**Design review: a three-helix minibinder against Hypoxic response protein 1**

The target is Hypoxic response protein 1 from Myxococcota, and the binder is a 75-residue minibinder. Every structure and every outcome here is computed, not measured, so whether any of these designs really binds is unknown.

Target sequence: MKRNVGAVCIREVTFGYAKEPILEIAKRMRENHVGAVVLVREDDGERYPVGIVTDRDIVVGAVASAPDELGSLVADDLVIRDLVSVHEDDSIDDALEVMRKYGVRRVPVVGDEGELVGILAVDDLVELFADRLAELAVLFSREQRIEREARP

Starting design: MSELERLYERFRAEVGEGLFPMTLEEWREFFREAEEIAERNAGRLSDEEIMREIRAAGIRLAYRVLAREARRRGQ

The two are predicted to dock like this:
């Protein structure tokens, strides 16, 4: 049974709103120990992703580009691209293809109605992959040792 | 050689080809490195510590593969 995005994504998502000051977004990143904040709109008790702001966006798009405007910039001012997201039922392979295509290391994960379900990061996928590699390497080494010890 | 190649094919099917488009050469190099780590530390480190070292090598390989794919796509 293939793992899907929903099974591996982080479900506790740090979020914010398009009109929030970027300095409040940055404080939230520090407080929650995250490098990205998903921008949402709320409708009828559900949250829908409308953008994402990263620590790099703040550094490059505000601090470096418009330092005199830091106190007045809002999160939406840093969002210059259409949102890239993946569905919780997508295969991990399909999600990675989307992430590679658009050059993003993090994407919001959505459900059937487009509601925010989680966030997927390349680093989390790397850790999953490395766990599997190490398991297989140990198994292979044990099989080789057992065969050598069984020979006259 | 044939056994390591069969394991490579099973790994790709189990973990997903798109997640980690590792070449057979990279696979062979990783297993040689993993075996060296285990041999070098046998009797010095616990099995858990050895596994952690092999896992670290796997993380480094994963990032190299992702970087190679980004350059291939012109990213």
């Amino acid at each position: 049974m293939k793992r899907n995005v929903g099974a591996v994504c982080i479900r506790e998502v740090t979020f914010g709103y398009a009109k929030e000051p970027i300095l409040e977004i940055a404080k939230r990143m520090r407080e929650n120990h995250v490098g990205a904040v998903v921008l949402v709109r709320e409708d009828d008790g559900e949250r829908y992703p409308v953008g994402i702001v990263t620590d790099r966006d703040i550094v490059v798009g505000a601090v470096a580009s418009a330092p005199d405007e830091l106190g007045s910039l809002v999160a939406d001012d840093l969002v210059i691209r259409d949102l890239v997201s993946v569905h919780e039922d997508d295969s991990i392979d399909d999600a990675l293809e989307v992430m590679r295509k658009y050059g993003v290391r993090r994407v919001p994960v959505v459900g059937d109605e487009g509601e925010l379900v989680g966030i997927l990061a390349v680093d989390d996928l790397v850790e999953l992959f490395a766990d599997r590699l190490a398991e297989l390497a140990v198994l292979f080494s044990r099989e080789q040792r057992i065969e050598r010890e069984a020979r006259p | 050689m044939s056994e390591l190649e069969r394991l490579y094919e099973r790994f790709r099917a189990e973990v997903g080809e798109g997640l980690f488009p590792m070449t057979l050469e990279e696979w062979r190099e990783f297993f040689r490195e993993a075996e060296e780590i285990a041999e070098r530390n046998a009797g010095r480190l616990s099995d858990e510590e050895i596994m952690r070292e092999i896992r670290a090598a796997g993380i480094r390989l994963a990032y190299r593969v992702l970087a190679r794919e980004a350059r291939r796509r012109g990213q």

The binder's three helices sit mainly against target helix residues 122 to 141, a surface that mixes greasy side chains with charged ones. In helix 1, E3, L4 and L7 pack on the target's F140, F11 lies across F129, R132, L133 and L136, and E14 forms a salt bridge with R132. In the loop that follows, G18 and L19 make backbone hydrogen bonds near D93 and R100. Helix 2 sets W27, F30 and F31 against L133, L136, A137 and F140. Helix 3 runs M51, I54, R55, I59, A62 and Y63 along the stretch from D123 to V138, and R73 near its end pairs with E97. Each variant below is built on the best design so far and compared with it.

1. The first edit is R55K, in the middle of helix 3. R55 forms salt bridges with the target's E127 and D131 and packs on A130 and D131. The modelled interaction gets stronger, and K55 is carried forward. The lysine keeps every one of those contacts, so positive charge clearly still suits this acidic spot, but the contacts do not explain why lysine comes out ahead of arginine.

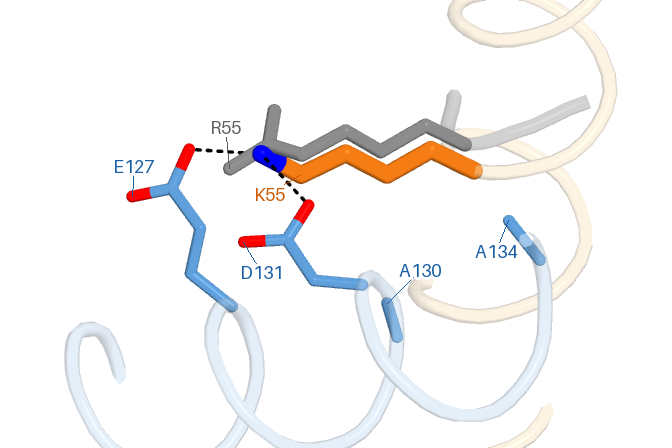
Close-up of R55K, with the old side chain in gray, the new one in orange and the target's E127, A130, D131 and A134 in blue. The close-ups each come from a single predicted structure, whose polar contacts are dashed; the description keeps to bonds found in a majority of the models.

2. This variant pairs F30D in helix 2 with R73N near the end of helix 3. F30 packs on the target's L133 and A137, while R73 lies close to R100, a like charge. The pair is predicted to destabilize the complex severely, and the best design so far stands. The model no longer settles on a trustworthy placement, so there are no new contacts to read. A charged aspartate in place of a phenylalanine against leucine and alanine is a likely contributor, though the two edits are not separated.

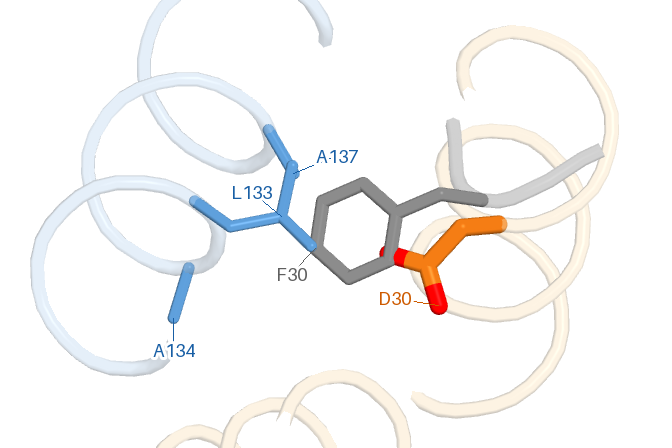
Close-up of F30D, with the target's L133, A134 and A137.

3. Here F11N in helix 1 is combined with G18Y in the loop. F11 packs on the target's F129, R132, L133 and L136; G18 has only slight contact with D93 and R100. The variant comes out behind in the prediction and is set aside. N11 keeps only a light touch on R132 and L136, while Y18 now packs on D93, and L19 and M22 pick up contacts with F129 and L133. The likely reason is that a small polar side chain cannot replace the greasy surface of F11, but the tyrosine may share in the loss.

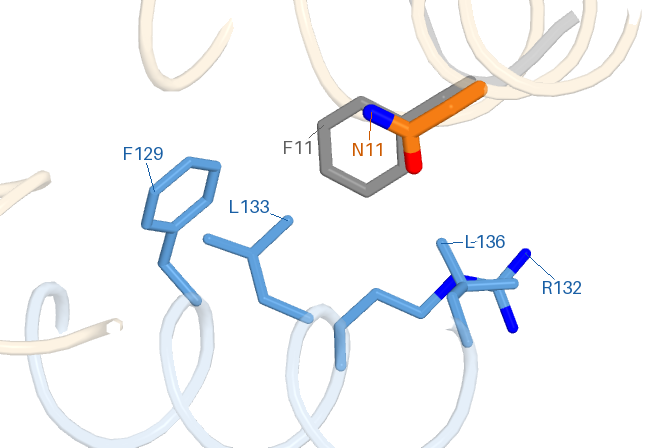
Close-up of F11N, with the target's F129, R132, L133 and L136.

4. E3S changes a residue near the start of helix 1. E3 packs on the target's F140 and sits close to E143, which carries the same charge. The predicted effect is close to nil, and the best design so far is kept. S3 only grazes F140 and Q144. Perhaps losing the packing and losing the like-charge neighbor roughly cancel; either way, this edge position seems to carry little weight.

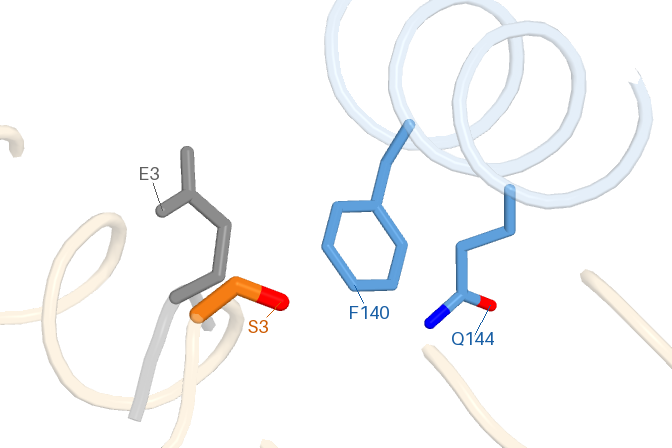
Close-up of E3S, with the target's F140 and Q144.

5. A62K falls in the later part of helix 3, where the small A62 packs on the target's V126 and F129. It brings a large predicted loss, and A62 stays. The modelled pose is not dependable, so the lysine's own contacts cannot be described. A plausible cause is that a charged side chain is costly to bury between a valine and a phenylalanine.

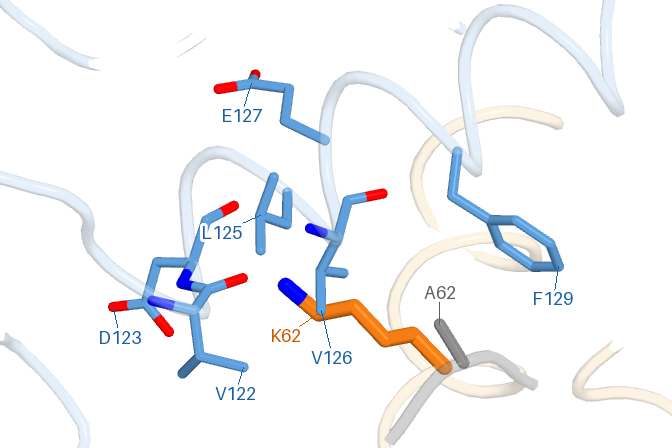
Close-up of A62K, the variant laid onto the earlier design's pose, with the target's V122, D123, L125, V126, E127 and F129.

6. Two edits arrive together: L19I in the loop and K55L in helix 3. L19 packs on the target's M1, I92 and L96 and makes a backbone hydrogen bond to D93; K55 has its salt bridges with E127 and D131. The modelled interaction gets much weaker, and neither edit is carried forward. No reliable pose remains to compare. Leucine cannot form the salt bridges that lysine does, which probably hurts, but the share owed to L19I is unknown.

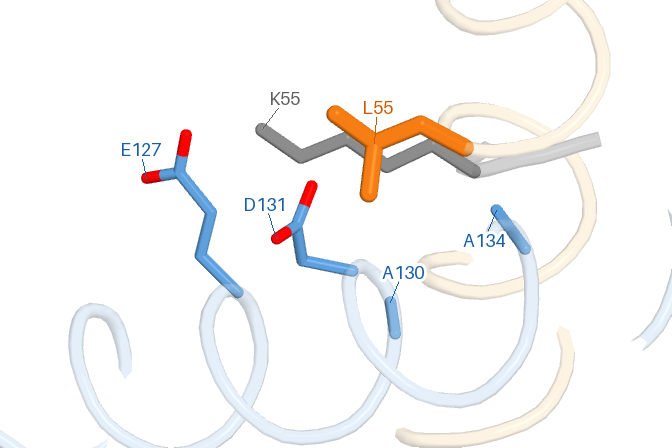
Close-up of K55L, with the target's E127, A130, D131 and A134.

7. The next variant carries L4M and E14A in helix 1 and Y63R in helix 3. L4 packs on the target's F140, E14 forms a salt bridge with R132, and Y63 hydrogen-bonds to D123 while packing on V126. The trio is predicted to destabilize the complex by a wide margin, and the best design so far is unchanged. The computed placement is too uncertain to yield contacts. Alanine certainly removes the charge that E14 offers R132, which may matter, but nothing here isolates any of the three.

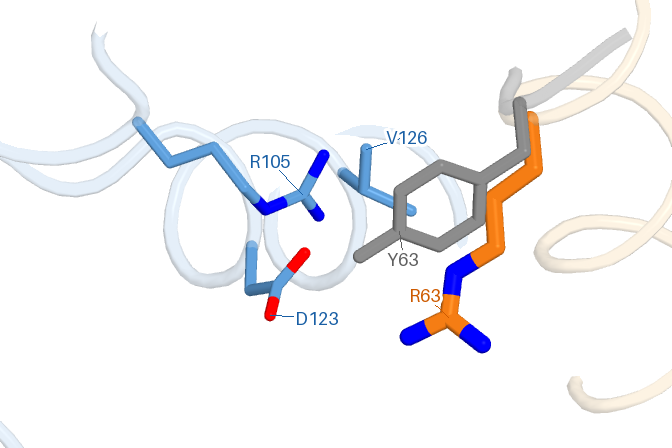
Close-up of Y63R, with the target's R105, D123 and V126.

8. This variant makes V15F in helix 1, F31L in helix 2 and K55E in helix 3. V15 has slight contact with the target's M1 and D93, F31 packs on L136, A137 and F140, and K55 pairs with E127 and D131. A predicted loss follows, and all three edits are dropped. F15 gains packing on L128, F129 and R132, L31 gives up L136, and E55 now sits beside D131 with the same negative charge. That repulsion is the likeliest cost, though the shorter L31 may add to it.

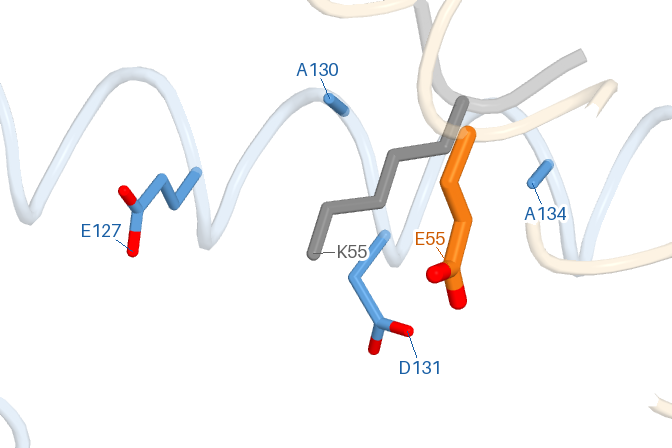
Close-up of K55E, with the target's E127, A130, D131 and A134.

9. I59F is a single edit in helix 3, where I59 packs on the target's V126 and A130. The predicted effect is strongly negative, and I59 remains. The model offers no pose firm enough to show where the phenylalanine goes. Its larger ring may simply not fit in the space that isoleucine fills.

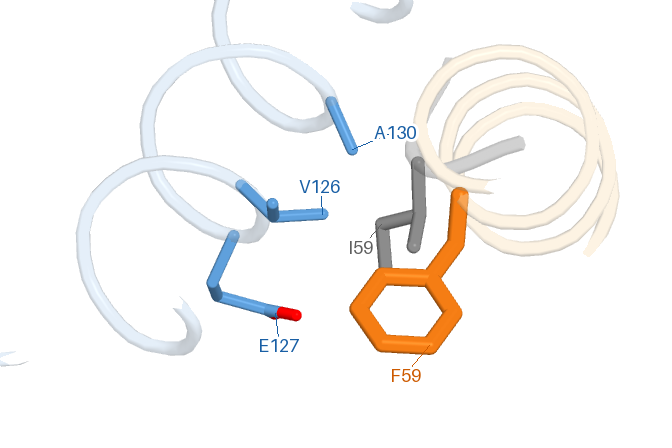
Close-up of I59F, with the target's V126, E127 and A130.

10. Two helix 3 edits are made at once, M51F and A62L. M51 packs on the target's A134, E135 and V138, and A62 on V126 and F129. The variant comes out ahead in the prediction and becomes the best design so far. F51 keeps A134 and E135 but not V138, while L62 holds V126 and F129 and adds A130; V15 also gains packing on F129, which F11 and M22 lose. The extra greasy surface of L62 is a reasonable explanation, but the gain belongs to the pair.

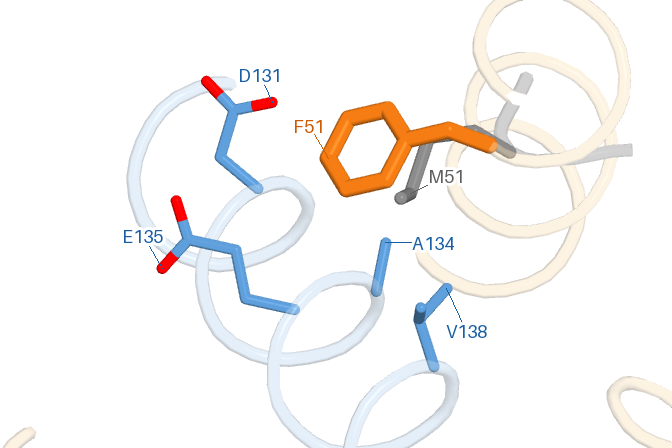
Close-up of M51F, with the target's D131, A134, E135 and V138.

11. I59Y returns to position 59, now with L62 nearby in the same helix. I59 still packs on the target's V126 and A130. The result is a large predicted loss, and the isoleucine is retained. Y59 actually packs on V126, E127 and A130, one residue more than before, so the contacts alone do not account for the drop. Like phenylalanine, tyrosine is bulkier than isoleucine, and size is the likely problem.

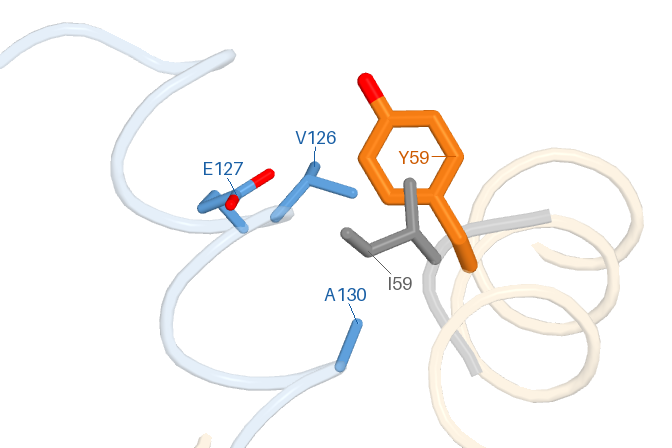
Close-up of I59Y, with the target's V126, E127 and A130.

12. E3F in helix 1 joins F51M and K55F in helix 3, the second of these restoring the starting residue. E3 packs on the target's F140, F51 on A134 and E135, and K55 on E127, A130 and D131, with salt bridges to the two acids. The modelled interaction gets far weaker, and the best design so far holds. Again the pose cannot be trusted. Phenylalanine has no charge to offer E127 and D131, a probable part of the loss, but the three edits stay entangled.

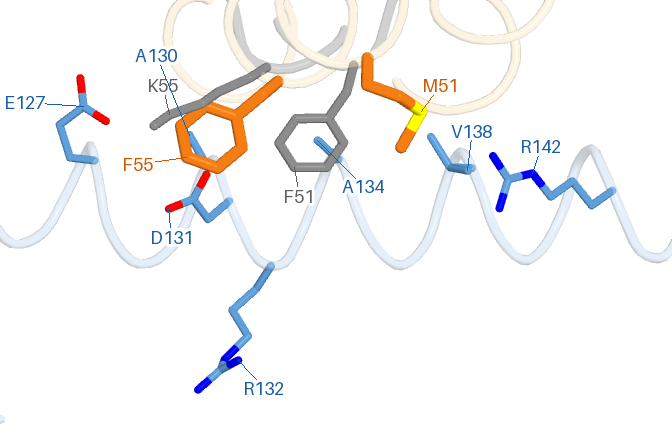
Close-up of K55F and F51M, the variant laid onto the earlier design's pose, with the target's E127, A130, D131, R132, A134, V138 and R142.

13. Another trio combines E3K and L4E in helix 1 with F31M in helix 2. E3 and L4 both pack on the target's F140, and F31 packs on L136, A137 and F140. In the prediction the variant is level with its parent, so none of the edits is carried forward. K3 forms a salt bridge with E147, E4 still packs on F140, and M31 keeps A137 and F140 but not L136. The new charge pair may offset the reduced packing, though such a balance is only a guess.

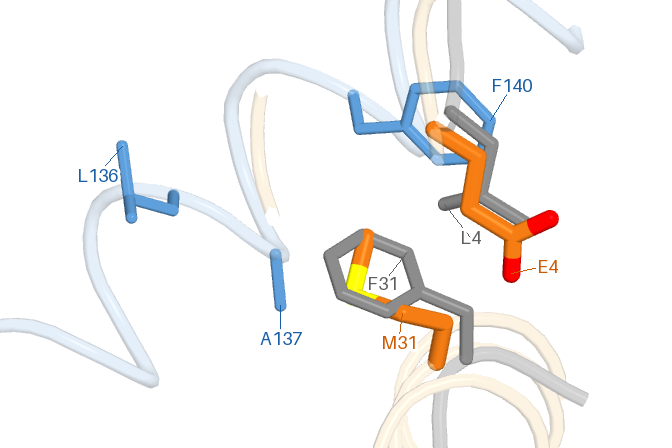
Close-up of F31M and L4E, with the target's L136, A137 and F140.

14. Y63H tests the helix 3 residue that hydrogen-bonds to the target's D123 and packs on V126. There is no real predicted change, and Y63 stays in place. H63 keeps the packing on V126 but not the hydrogen bond, and L19 picks up I92. The hydrogen bond therefore seems to contribute little by itself, while an aromatic ring against V126 is preserved in both versions.

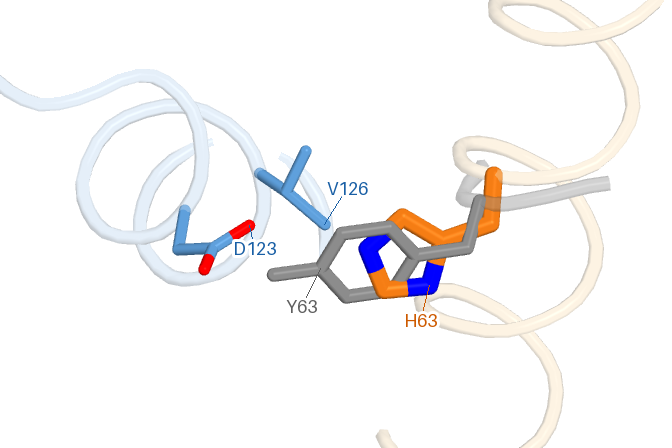
Close-up of Y63H, with the target's D123 and V126.

15. F30I is a single edit in helix 2, at the phenylalanine packed on the target's L133 and A137. It comes out behind in the prediction, and F30 is kept. I30 has no lasting contact with the target. Isoleucine is greasy too, so polarity is not the issue; the smaller side chain probably does not fill the space that the ring occupies.

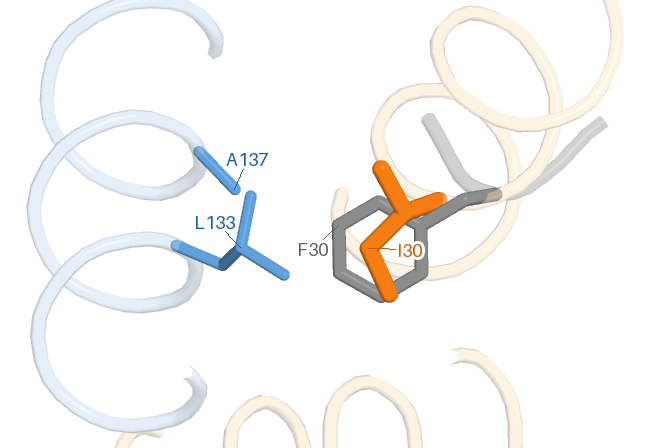
Close-up of F30I, with the target's L133 and A137.

16. V15N in helix 1, L19A in the loop and D47E in helix 3 are made together. V15 packs on the target's F129, L19 packs on D93, L96 and F129, and D47 has no steady contact. The trio is predicted to stabilize the complex and becomes the best design so far. N15 still packs on F129, and A19 keeps F129 while its backbone hydrogen-bonds to D93 and R100. G18 gains a backbone hydrogen bond to D93, F11 regains F129, and F20 reaches L125. A smaller residue at 19 may let the loop sit closer, but the gain cannot be assigned to one edit; E47, like D47, touches nothing steadily.

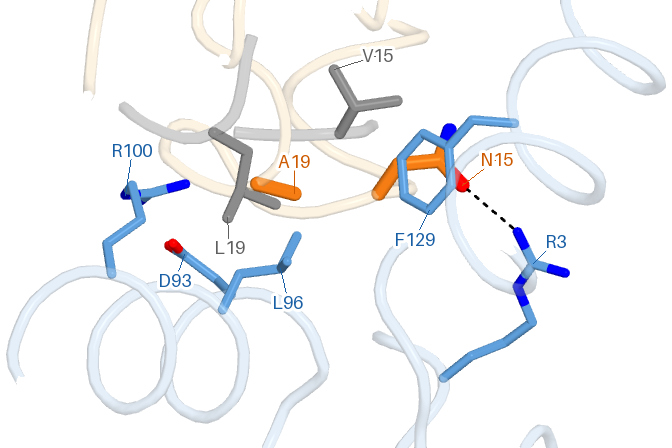
Close-up of L19A and V15N, with the target's R3, D93, L96, R100 and F129.

17. This variant unites A13Q in helix 1, M22Y in the loop and I54Q in helix 3. A13 has faint contact with the target's K2, M22 packs on L133, and I54 packs on A134. The outcome is a predicted loss, and the best design so far is left as it was. Q13 has no steady contact, Y22 still packs on L133, and Q54 only skims A134 and V138. Elsewhere E69 gains a salt bridge with R100, but E14 loses its own with R132, and F11 loses F129 and L133. Polar glutamine in place of I54 is a likely weakness, not an isolated one.

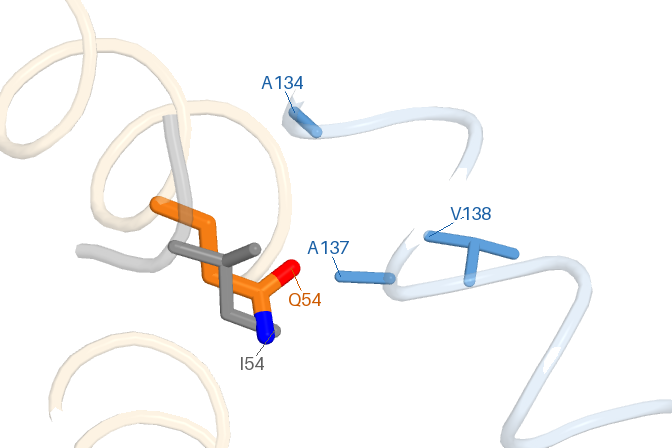
Close-up of I54Q, with the target's A134, A137 and V138.

The overall best is the variant with V15N, L19A and D47E, which also carries R55K, M51F and A62L. It is predicted to be far better than the starting design, with a confident modelled interface.

Final design: MSELERLYERFRAENGEGAFPMTLEEWREFFREAEEIAERNAGRLSEEEIFREIKAAGIRLLYRVLAREARRRGQ

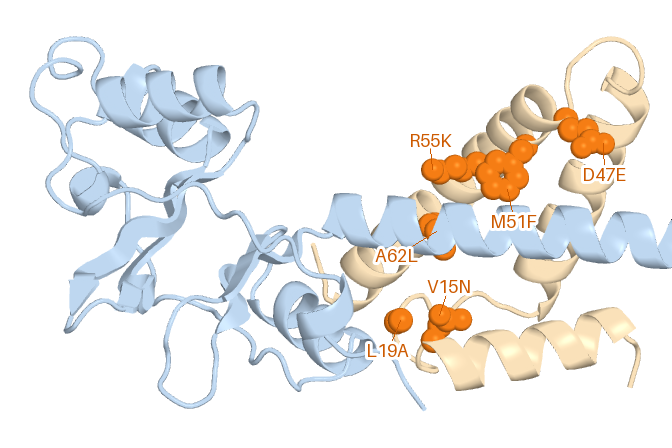
The whole final complex, with the target in pale blue, the binder in pale orange and the side chains that differ from the start as orange spheres.

What this target wants, as far as the predictions favor anything, is a greasy core with charges placed at matching partners. At position 30, a phenylalanine against the target's L133 and A137 is favored: isoleucine alone is worse, and aspartate is far worse in company with another edit. Position 59 wants isoleucine against V126 and A130, since both larger aromatics cost heavily. Position 62 wants a greasy side chain near V126 and F129; lysine is strongly disfavored, and leucine belongs to a pair that improves the prediction.

Position 55 faces E127 and D131 and favors a positive charge, lysine over arginine. Leucine, glutamate and phenylalanine there all appear in weaker variants, though always alongside other edits. F11 and I54 are best left greasy, on similarly shared evidence, and E14 is worth keeping for its salt bridge with R132. In the loop, a small residue at 19 is compatible with the backbone hydrogen bonds to D93 and R100.

Positions 3 and 63 are more forgiving: serine at 3 and histidine at 63 change little, so they offer room for other needs. Above all, avoid burying charge against the leucines, valine and phenylalanine of this surface, placing negative charge beside D131, or forcing bulk in at 59.